# Minibinder variants against dihydrofolate reductase

Target, dihydrofolate reductase: MAWQNVKVVHVVAMDKNHCIGKGNALPWHISADLKHFKEITQGGVVIMGRKTLESMGRALPNRVNWVITRDINWHFDGVKIAYSIEDALNAALEDAKNTEKQALFIIGGGEIFKQTLSIADRLELTHVDLDVQGDAHYPTIPSEFHKTASEQQVDEKSGTSFEFATYKK

Starting binder: MTVEQLANRILFALVFYFDNTEDGDKGIDILLEELAKVEDLKQAEKLFFSELDILIEENPNYQEFGIAEVVEYILKKIKQ

Co-folded model of the target and the binder:
């Protein structure tokens, strides 16, 4: 859904079970996916939950970093803080209008993905051909989203197959 | 925090600072090997990022450095 020409975009890698994390960390390493994630979000506005920021350890450079938390005493250098998803989306919209990307990039965690999926315009999903037991998951992809682009790859180091997939309504 | 968690956190951050990211697989291997020898991972994390900030500030063309080279350089500087 294009709200004032700014797109809401999910960006995330997941395995066959939709696992996106275990113990505040990714359970795999795929260099091409990290580069892909960087290129999609560079110069843009990213929105995330507190746990996602804490798992990264620092704000992402060359991006506007919005973090959602209910803890009014929580502070972190280099981020903008919102206390609800709606407040984050509304405030980040003004930042996104000043960028070439014209997008709000939702980068996690699972609850933030779940609550923003109904307003997402595009899903940039990396499907990793692994079966991992984790504690954070991406929701079921709604049937109105259709895969419009696909790029299949193999990680040479691990032999793991993965796919960069774009979904649109 | 495990060695793997810290290594992945460091590599994730480096991808956002450097344009030359093709040797990330070598970078993660070096991190896993060397951080396994570290007694205090929280201190190692602090020192790593402190040295990264210095490297970026002192080298205007830092984006051209290879990730594995940066990892080796910084780990040697913080090694005690």
């Amino acid at each position: 859904m294009a709200w004032q020409n700014v797109k809401v975009v999910h960006v995330v890698a997941m395995d066959k079970n939709h696992c996106i994390g275990k113990g505040n960390a990714l359970p795999w390493h795929i260099s091409a996916d990290l580069k892909h994630f960087k290129e999609i979000t560079q110069g843009g506005v990213v929105i995330m939950g507190r746990k996602t920021l804490e798992s990264m350890g620092r704000a992402l450079p060359n991006r506007v970093n919005w973090v959602i938390t209910r803890d009014i005493n929580w502070h972190f250098d280099g981020v903008k803080i919102a206390y609800s998803i709606e407040d984050a989306l509304n405030a980040a919209l003004e930042d996104a209008k000043n960028t070439e990307k014209q997008a709000l990039f939702i980068i996690g965690g699972g609850e933030i993905f779940k609550q923003t999926l109904s307003i997402a315009d595009r899903l940039e999903l990396t499907h990793v051909d692994l079966d991992v037991q984790g504690d954070a998951h991406y929701p079921t992809i709604p049937s109105e989203f259709h895969k419009t682009a696909s790029e299949q790859q193999v990680d040479e180091k691990s032999g793991t197959s993965f796919e960069f997939a774009t979904y649109k309504k | 925090m495990t060695v793997e968690q810290l290594a992945n956190r460091i590599l994730f951050a480096l991808v956002f600072y450097f344009d030359n990211t093709e040797d990330g697989d070598k970078g993660i291997d070096i991190l896993l090997e060397e951080l396994a020898k570290v007694e205090d991972l929280k201190q190692a994390e602090k020192l790593f990022f402190s040295e990264l900030d210095i490297l970026i500030e002192e080298n205007p063309n830092y984006q051209e450095f290879g990730i594995a080279e940066v990892v080796e350089y910084i780990l040697k500087k913080i090694k005690q």

All structures and binding effects here are computed predictions, and experiments might show otherwise.

1. When F18Y/D25P is modeled, the complex with the target is destabilized. In the binder's second helix, Asp25 hydrogen bonds to target His29 and Ser31, whereas Pro25 only rests against Lys157. Loop residue 18 keeps its backbone hydrogen bond to target Lys38 with either ring. The lost bonds make proline the likelier cause, though the replacements are not tested separately. The starting design remains the parent sequence, on which the next round builds.

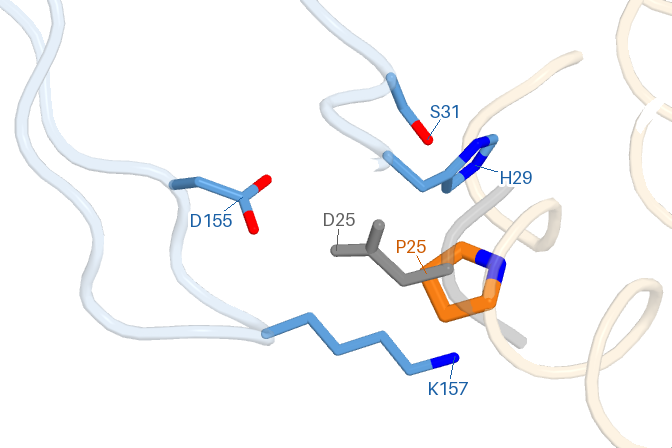
D25P, with the old side chain in gray, the new one in orange, and target His29, Ser31, Asp155 and Lys157 in blue. Throughout, dashed lines are the polar contacts of just the one model drawn; a bond that most other predictions lack is treated as absent in the text.

2. Predicted affinity for the target after R9Q is essentially unchanged. Arg9, in the binder's first helix, hydrogen bonds to the backbone of target Ser55 and lies against Met56. Gln9 does both as well, which suggests that the positive charge is dispensable. The parent sequence keeps Arg9.

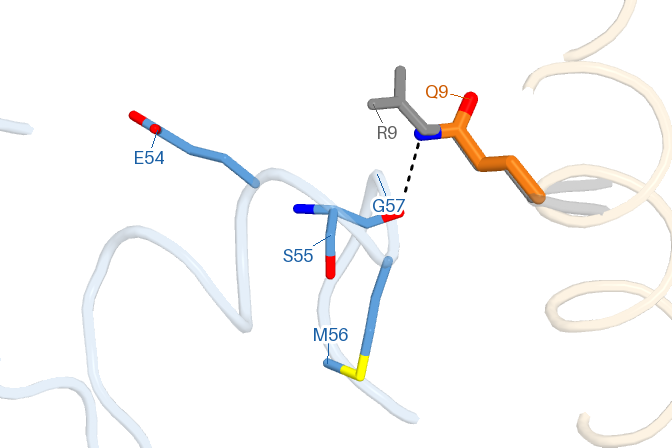
R9Q beside target Glu54, Ser55, Met56 and Gly57.

3. Against the target, the F16Y variant is predicted to perform worse than the parent sequence. From the first helix, either ring contacts target Phe37, Lys38, Leu60, Pro61 and Arg63, so the contacts do not explain the result. The added hydroxyl may be hard to accommodate on a rigid ring here. Phe16 stays.

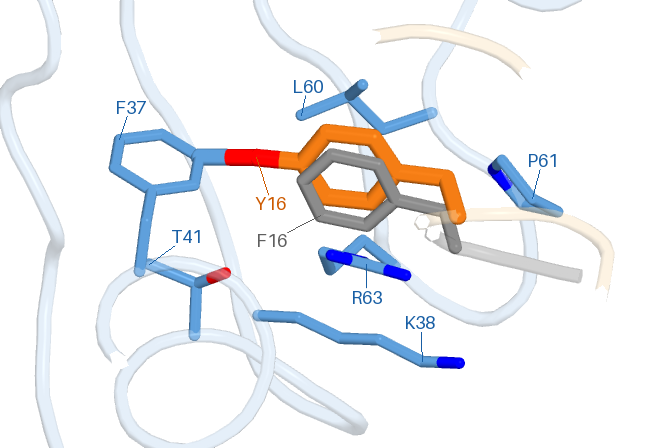
F16Y among target Phe37, Lys38, Leu60, Pro61 and Arg63.

4. Modeling F12H/D25H gives a less stable complex. Phe12, in the first helix, sits against target Leu34, Phe37, Met56 and Leu60, but the smaller, more polar His12 reaches only Leu34 and Met56. His25 still touches target Lys157 but lacks the aspartate's hydrogen bonds to His29 and Ser31. Binder Gln5, Leu11 and Val15 also lose contacts. Either replacement could be responsible, and neither is kept.

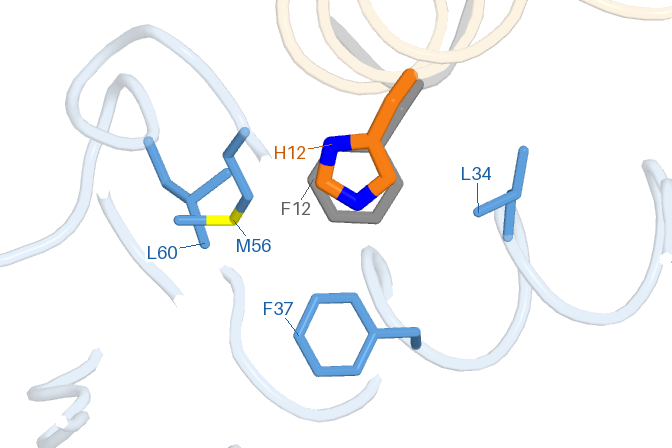
F12H with target Leu34, Phe37, Met56 and Leu60.

5. Predicted affinity after I28H is improved. Ile28, in the second helix, leans on target His29 and Lys157. His28 keeps the His29 contact and hydrogen bonds to Lys157, while binder Asn8 gains a hydrogen bond to the backbone of target Leu26. A ring with a polar group may suit these polar neighbors better than a branched hydrocarbon does. I28H enters the parent sequence.

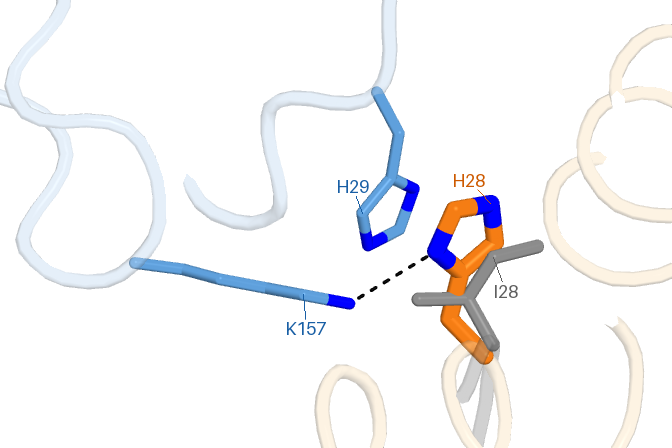
I28H next to target His29 and Lys157.

6. The D29W variant is expected to bind less well than the parent sequence. Asp29, in the second helix, forms a salt bridge with target Lys157, which Trp29 only grazes. Binder Arg9 also loses a hydrogen bond to the backbone of target Asn24. A large neutral ring appears to be a poor substitute for the charge pair, and Asp29 is retained.

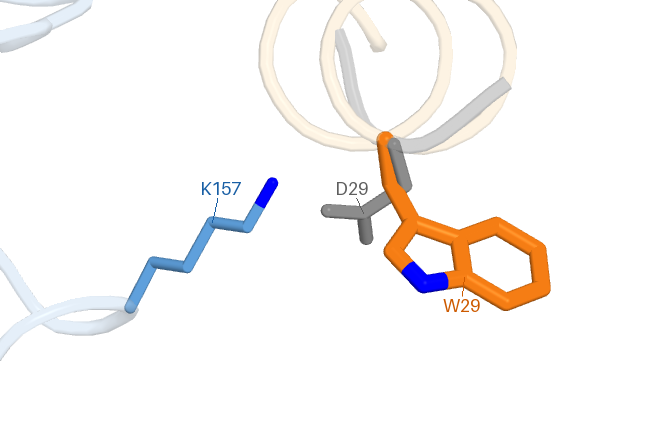
D29W beside target Lys157.

7. When D19E/D25G is modeled, the complex is destabilized. Binder loop residue Asp19 makes a salt bridge with target Lys38, but the longer Glu19 hardly meets it despite having the same charge. Gly25 gives up the hydrogen bonds to target His29, Ser31 and Lys157, and glycine also tends to loosen helices. Both changes plausibly contribute, and both are dropped.

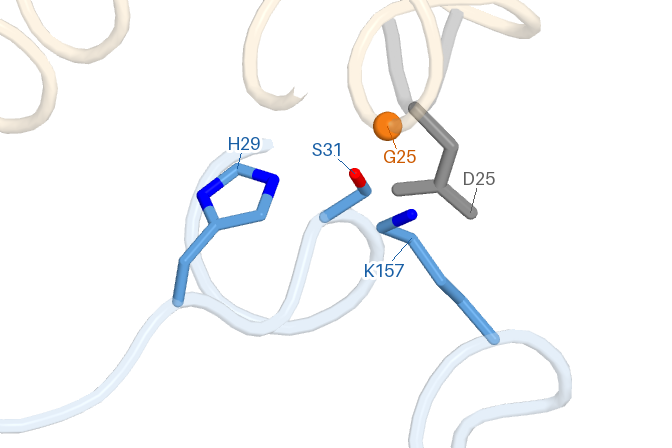
D25G with target His29, Ser31 and Lys157.

8. Computed affinity after V15W/D29Y is greatly reduced. Val15, in the first helix, fits against target Leu34 and Lys38, and its backbone hydrogen bonds to Lys38. The much bulkier Trp15 contacts Ser31 and Leu34 and loses Lys38. Tyr29 has no lasting target contact in place of the Lys157 salt bridge. Losing both lysine interactions may explain the size of the drop. The parent sequence stands.

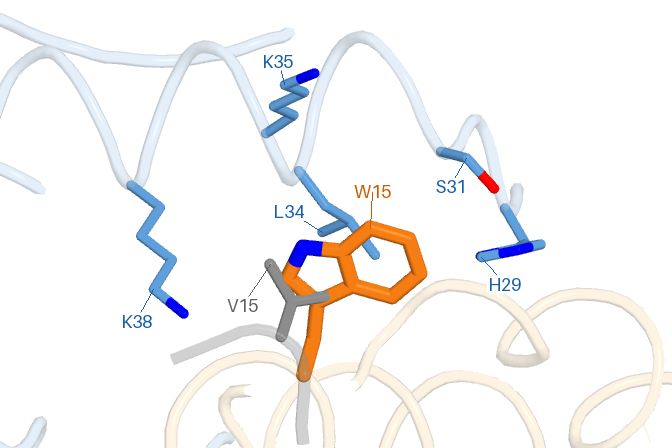
V15W among target His29, Ser31, Leu34, Lys35 and Lys38.

9. Against the target, the F16Q variant is predicted to perform far better than the parent sequence. Gln16 preserves the ring's contacts with target Phe37, Leu60 and Pro61, gives up Lys38, and hydrogen bonds to Arg63, which phenylalanine only touches. Binder Phe12 gains contact with target Leu60 while losing Leu26. The site seems to suit a slim, flexible side chain that can pass the nonpolar residues and offer an acceptor to the arginine. F16Q is carried forward with I28H.

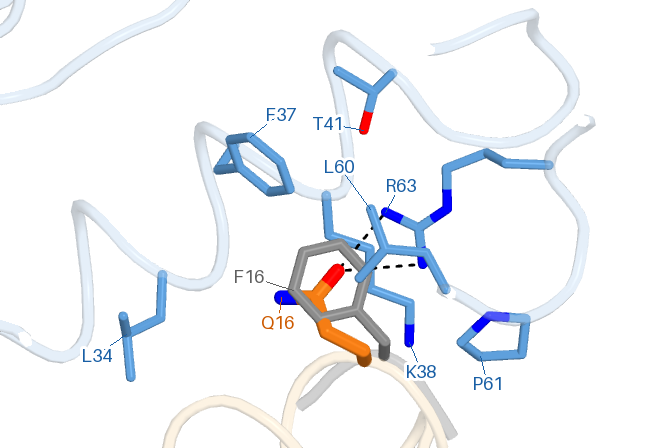
F16Q among target Phe37, Lys38, Leu60, Pro61 and Arg63.

10. With Q16W/E22D, the modeled complex is strongly destabilized. Trp16 covers the same target residues as phenylalanine and lacks the hydrogen bond to Arg63, while binder Phe12 loses target Leu60. In the binder's loop, Asp22 forms a salt bridge with target Lys35, which Glu22 only brushes. The bulky ring is the likelier cause, in line with rounds 3 and 9, and any benefit from the salt bridge does not offset the loss. Neither replacement is kept.

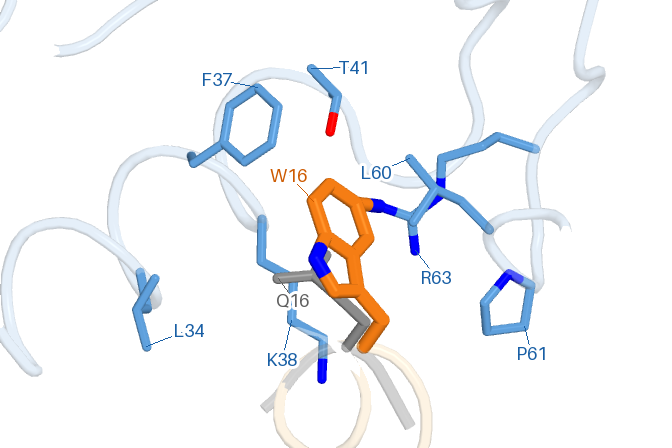
Q16W among target Phe37, Lys38, Leu60, Pro61 and Arg63.

11. Predicted affinity after F12I/Y17V is sharply reduced. Ile12 retains only Leu34 of the target's hydrophobic patch. Tyr17, at the end of the first helix, hydrogen bonds to target Arg58 and lies against Arg58 and Pro61, whereas Val17 merely skims Lys38 and Pro61. Both branched side chains are probably too short for these sites, though their effects cannot be separated. The parent sequence is unchanged.

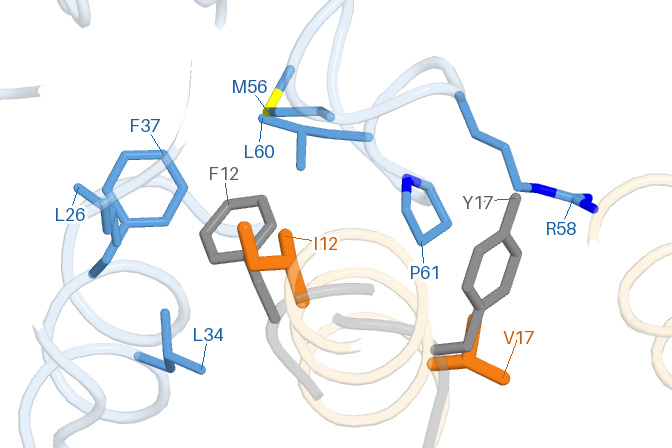
F12I/Y17V with target Leu34, Phe37, Met56, Arg58, Leu60 and Pro61.

12. The F12Y variant is expected to perform worse than the parent sequence. Tyr12 still contacts target Leu34, Phe37 and Met56 but loses Leu60, while binder Tyr17 gains a hydrogen bond to the backbone of target Ala59. The replacement adds only a hydroxyl, which is probably costly among these nonpolar side chains. Phe12 stays.

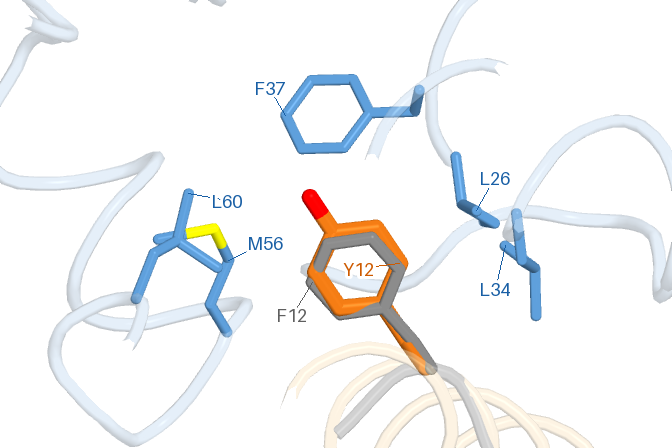
F12Y with target Leu26, Leu34, Phe37, Met56 and Leu60.

13. When H28Y is modeled, the complex is largely unaffected. Both rings rest against target His29. The hydrogen bond from His28 to target Lys157 seen in round 5 is absent from this parent's model, so it may be intermittent, and either polar ring seems adequate. His28 is retained.

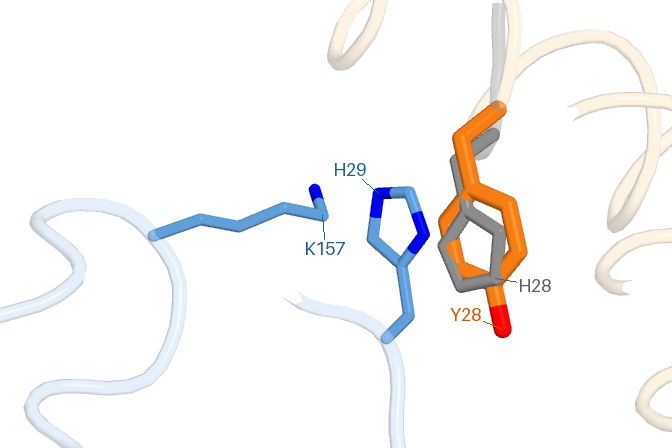
H28Y next to target His29 and Lys157.

14. Computed affinity after R9E is about the same. Glu9 loses the hydrogen bond to the backbone of target Ser55 and makes only glancing contact with Ser55, Met56 and Gly57. Since even a charge reversal is tolerated, the arginine's interactions probably add little overall. The replacement is not adopted.

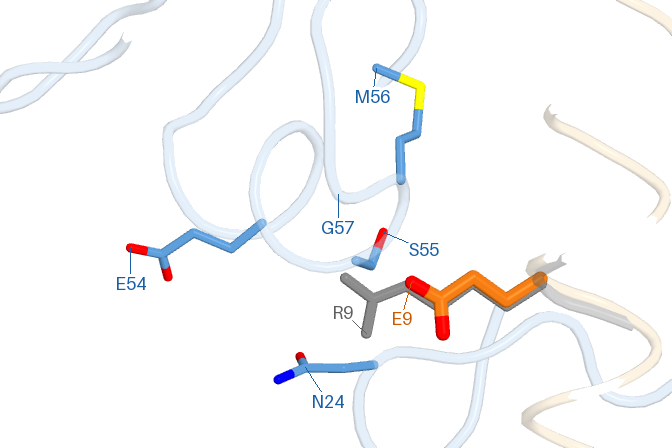
R9E beside target Asn24, Glu54, Ser55, Met56 and Gly57.

15. Against the target, the R9M/Y17E variant is predicted to perform better than the parent sequence. Met9 trades the arginine's hydrogen bond for packing along target Ser55, Met56 and Gly57. Glu17 replaces the tyrosine's hydrogen bond to target Arg58 with a salt bridge and still touches Pro61. Binder Ala13 now meets target Arg58, and binder Gln16 adds contact with target Lys38 and a hydrogen bond to the Leu34 backbone. Charge pairing and closer packing may both help, but neither replacement is tested alone. Both enter the parent sequence.

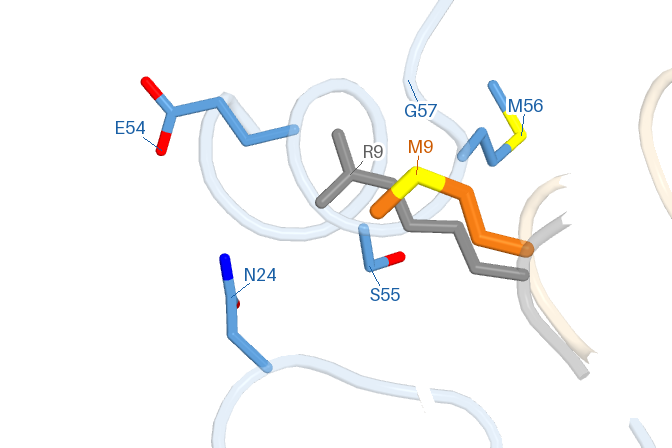
R9M beside target Asn24, Glu54, Ser55, Met56 and Gly57.

16. Modeling G24A leaves the complex about as stable as before. Gly24, in the second helix, has no persistent target contact, and the methyl of Ala24 only just reaches target Ser31. The position appears peripheral, and Gly24 stays.

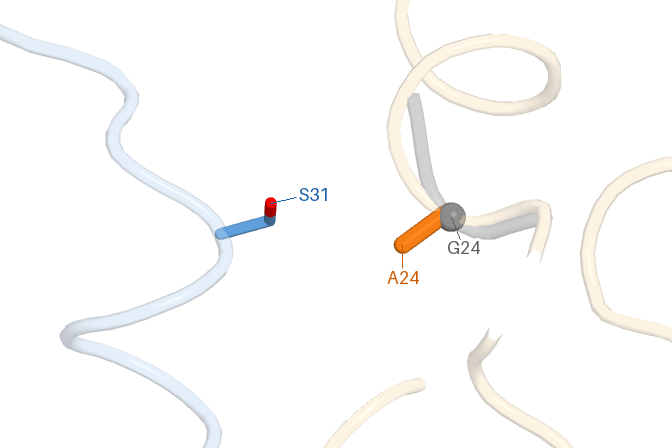
G24A near target Ser31.

17. Predicted affinity after L11I is essentially unchanged. Leu11 and Ile11 both lie against target His29 from the first helix, so this contact seems insensitive to where the side chain branches. Leu11 is retained.

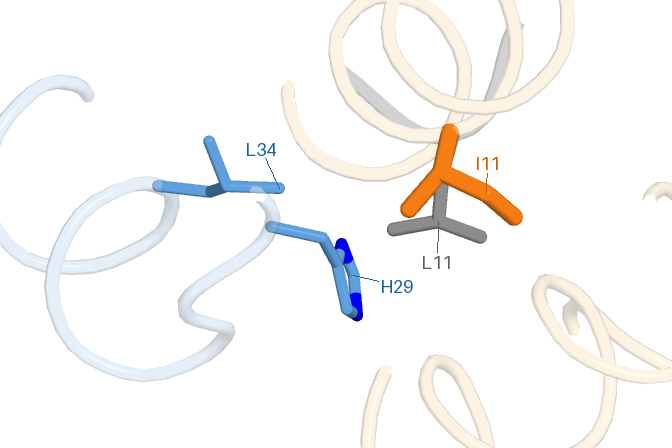
L11I with target His29 and Leu34.

The best design overall comes from round 15 and carries R9M/F16Q/Y17E/I28H. It is predicted to bind far better than the starting design, and its interface is modeled with confidence.

Final binder: MTVEQLANMILFALVQEFDNTEDGDKGHDILLEELAKVEDLKQAEKLFFSELDILIEENPNYQEFGIAEVVEYILKKIKQ

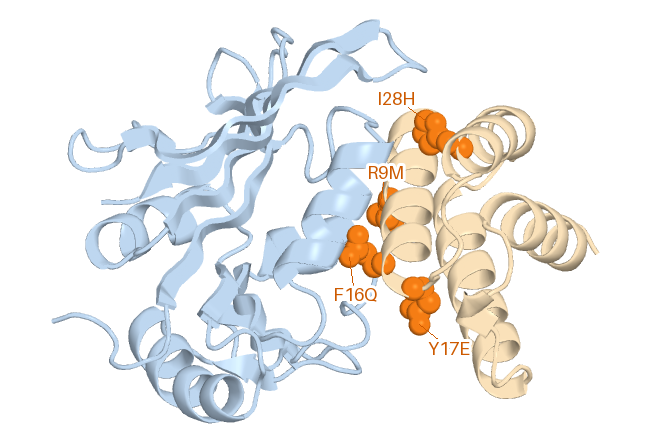
The final complex, with the target in pale blue, the binder in pale orange, and the R9M/F16Q/Y17E/I28H side chains as orange spheres.

The predictions favor an interface centered on binder positions 12 and 16 in the first helix. Position 12 does best with phenylalanine, a nonpolar ring spanning target Leu34, Phe37, Met56 and Leu60. Position 16 does best with glutamine, which combines packing with a hydrogen bond to target Arg63 and gives the largest predicted gain of any single replacement. Glutamate at 17, facing target Arg58, is favored together with methionine at 9, an otherwise tolerant position.

In the second helix, the predictions favor a polar ring, histidine or tyrosine, at 28 beside target His29, and aspartate at 29 to pair with target Lys157. Binder Asp25, Asp19 and the compact Val15 also look worth keeping, although that evidence comes only from paired replacements. Positions 11 and 24 accept the conservative changes tried.

The models argue against aromatic side chains at 16 and 29 and against an added hydroxyl at 12. Less certainly, they also disfavor smaller side chains at 12, bulk at 15, valine at 17, and replacements at 25 that give up the hydrogen bonds to target His29 and Ser31.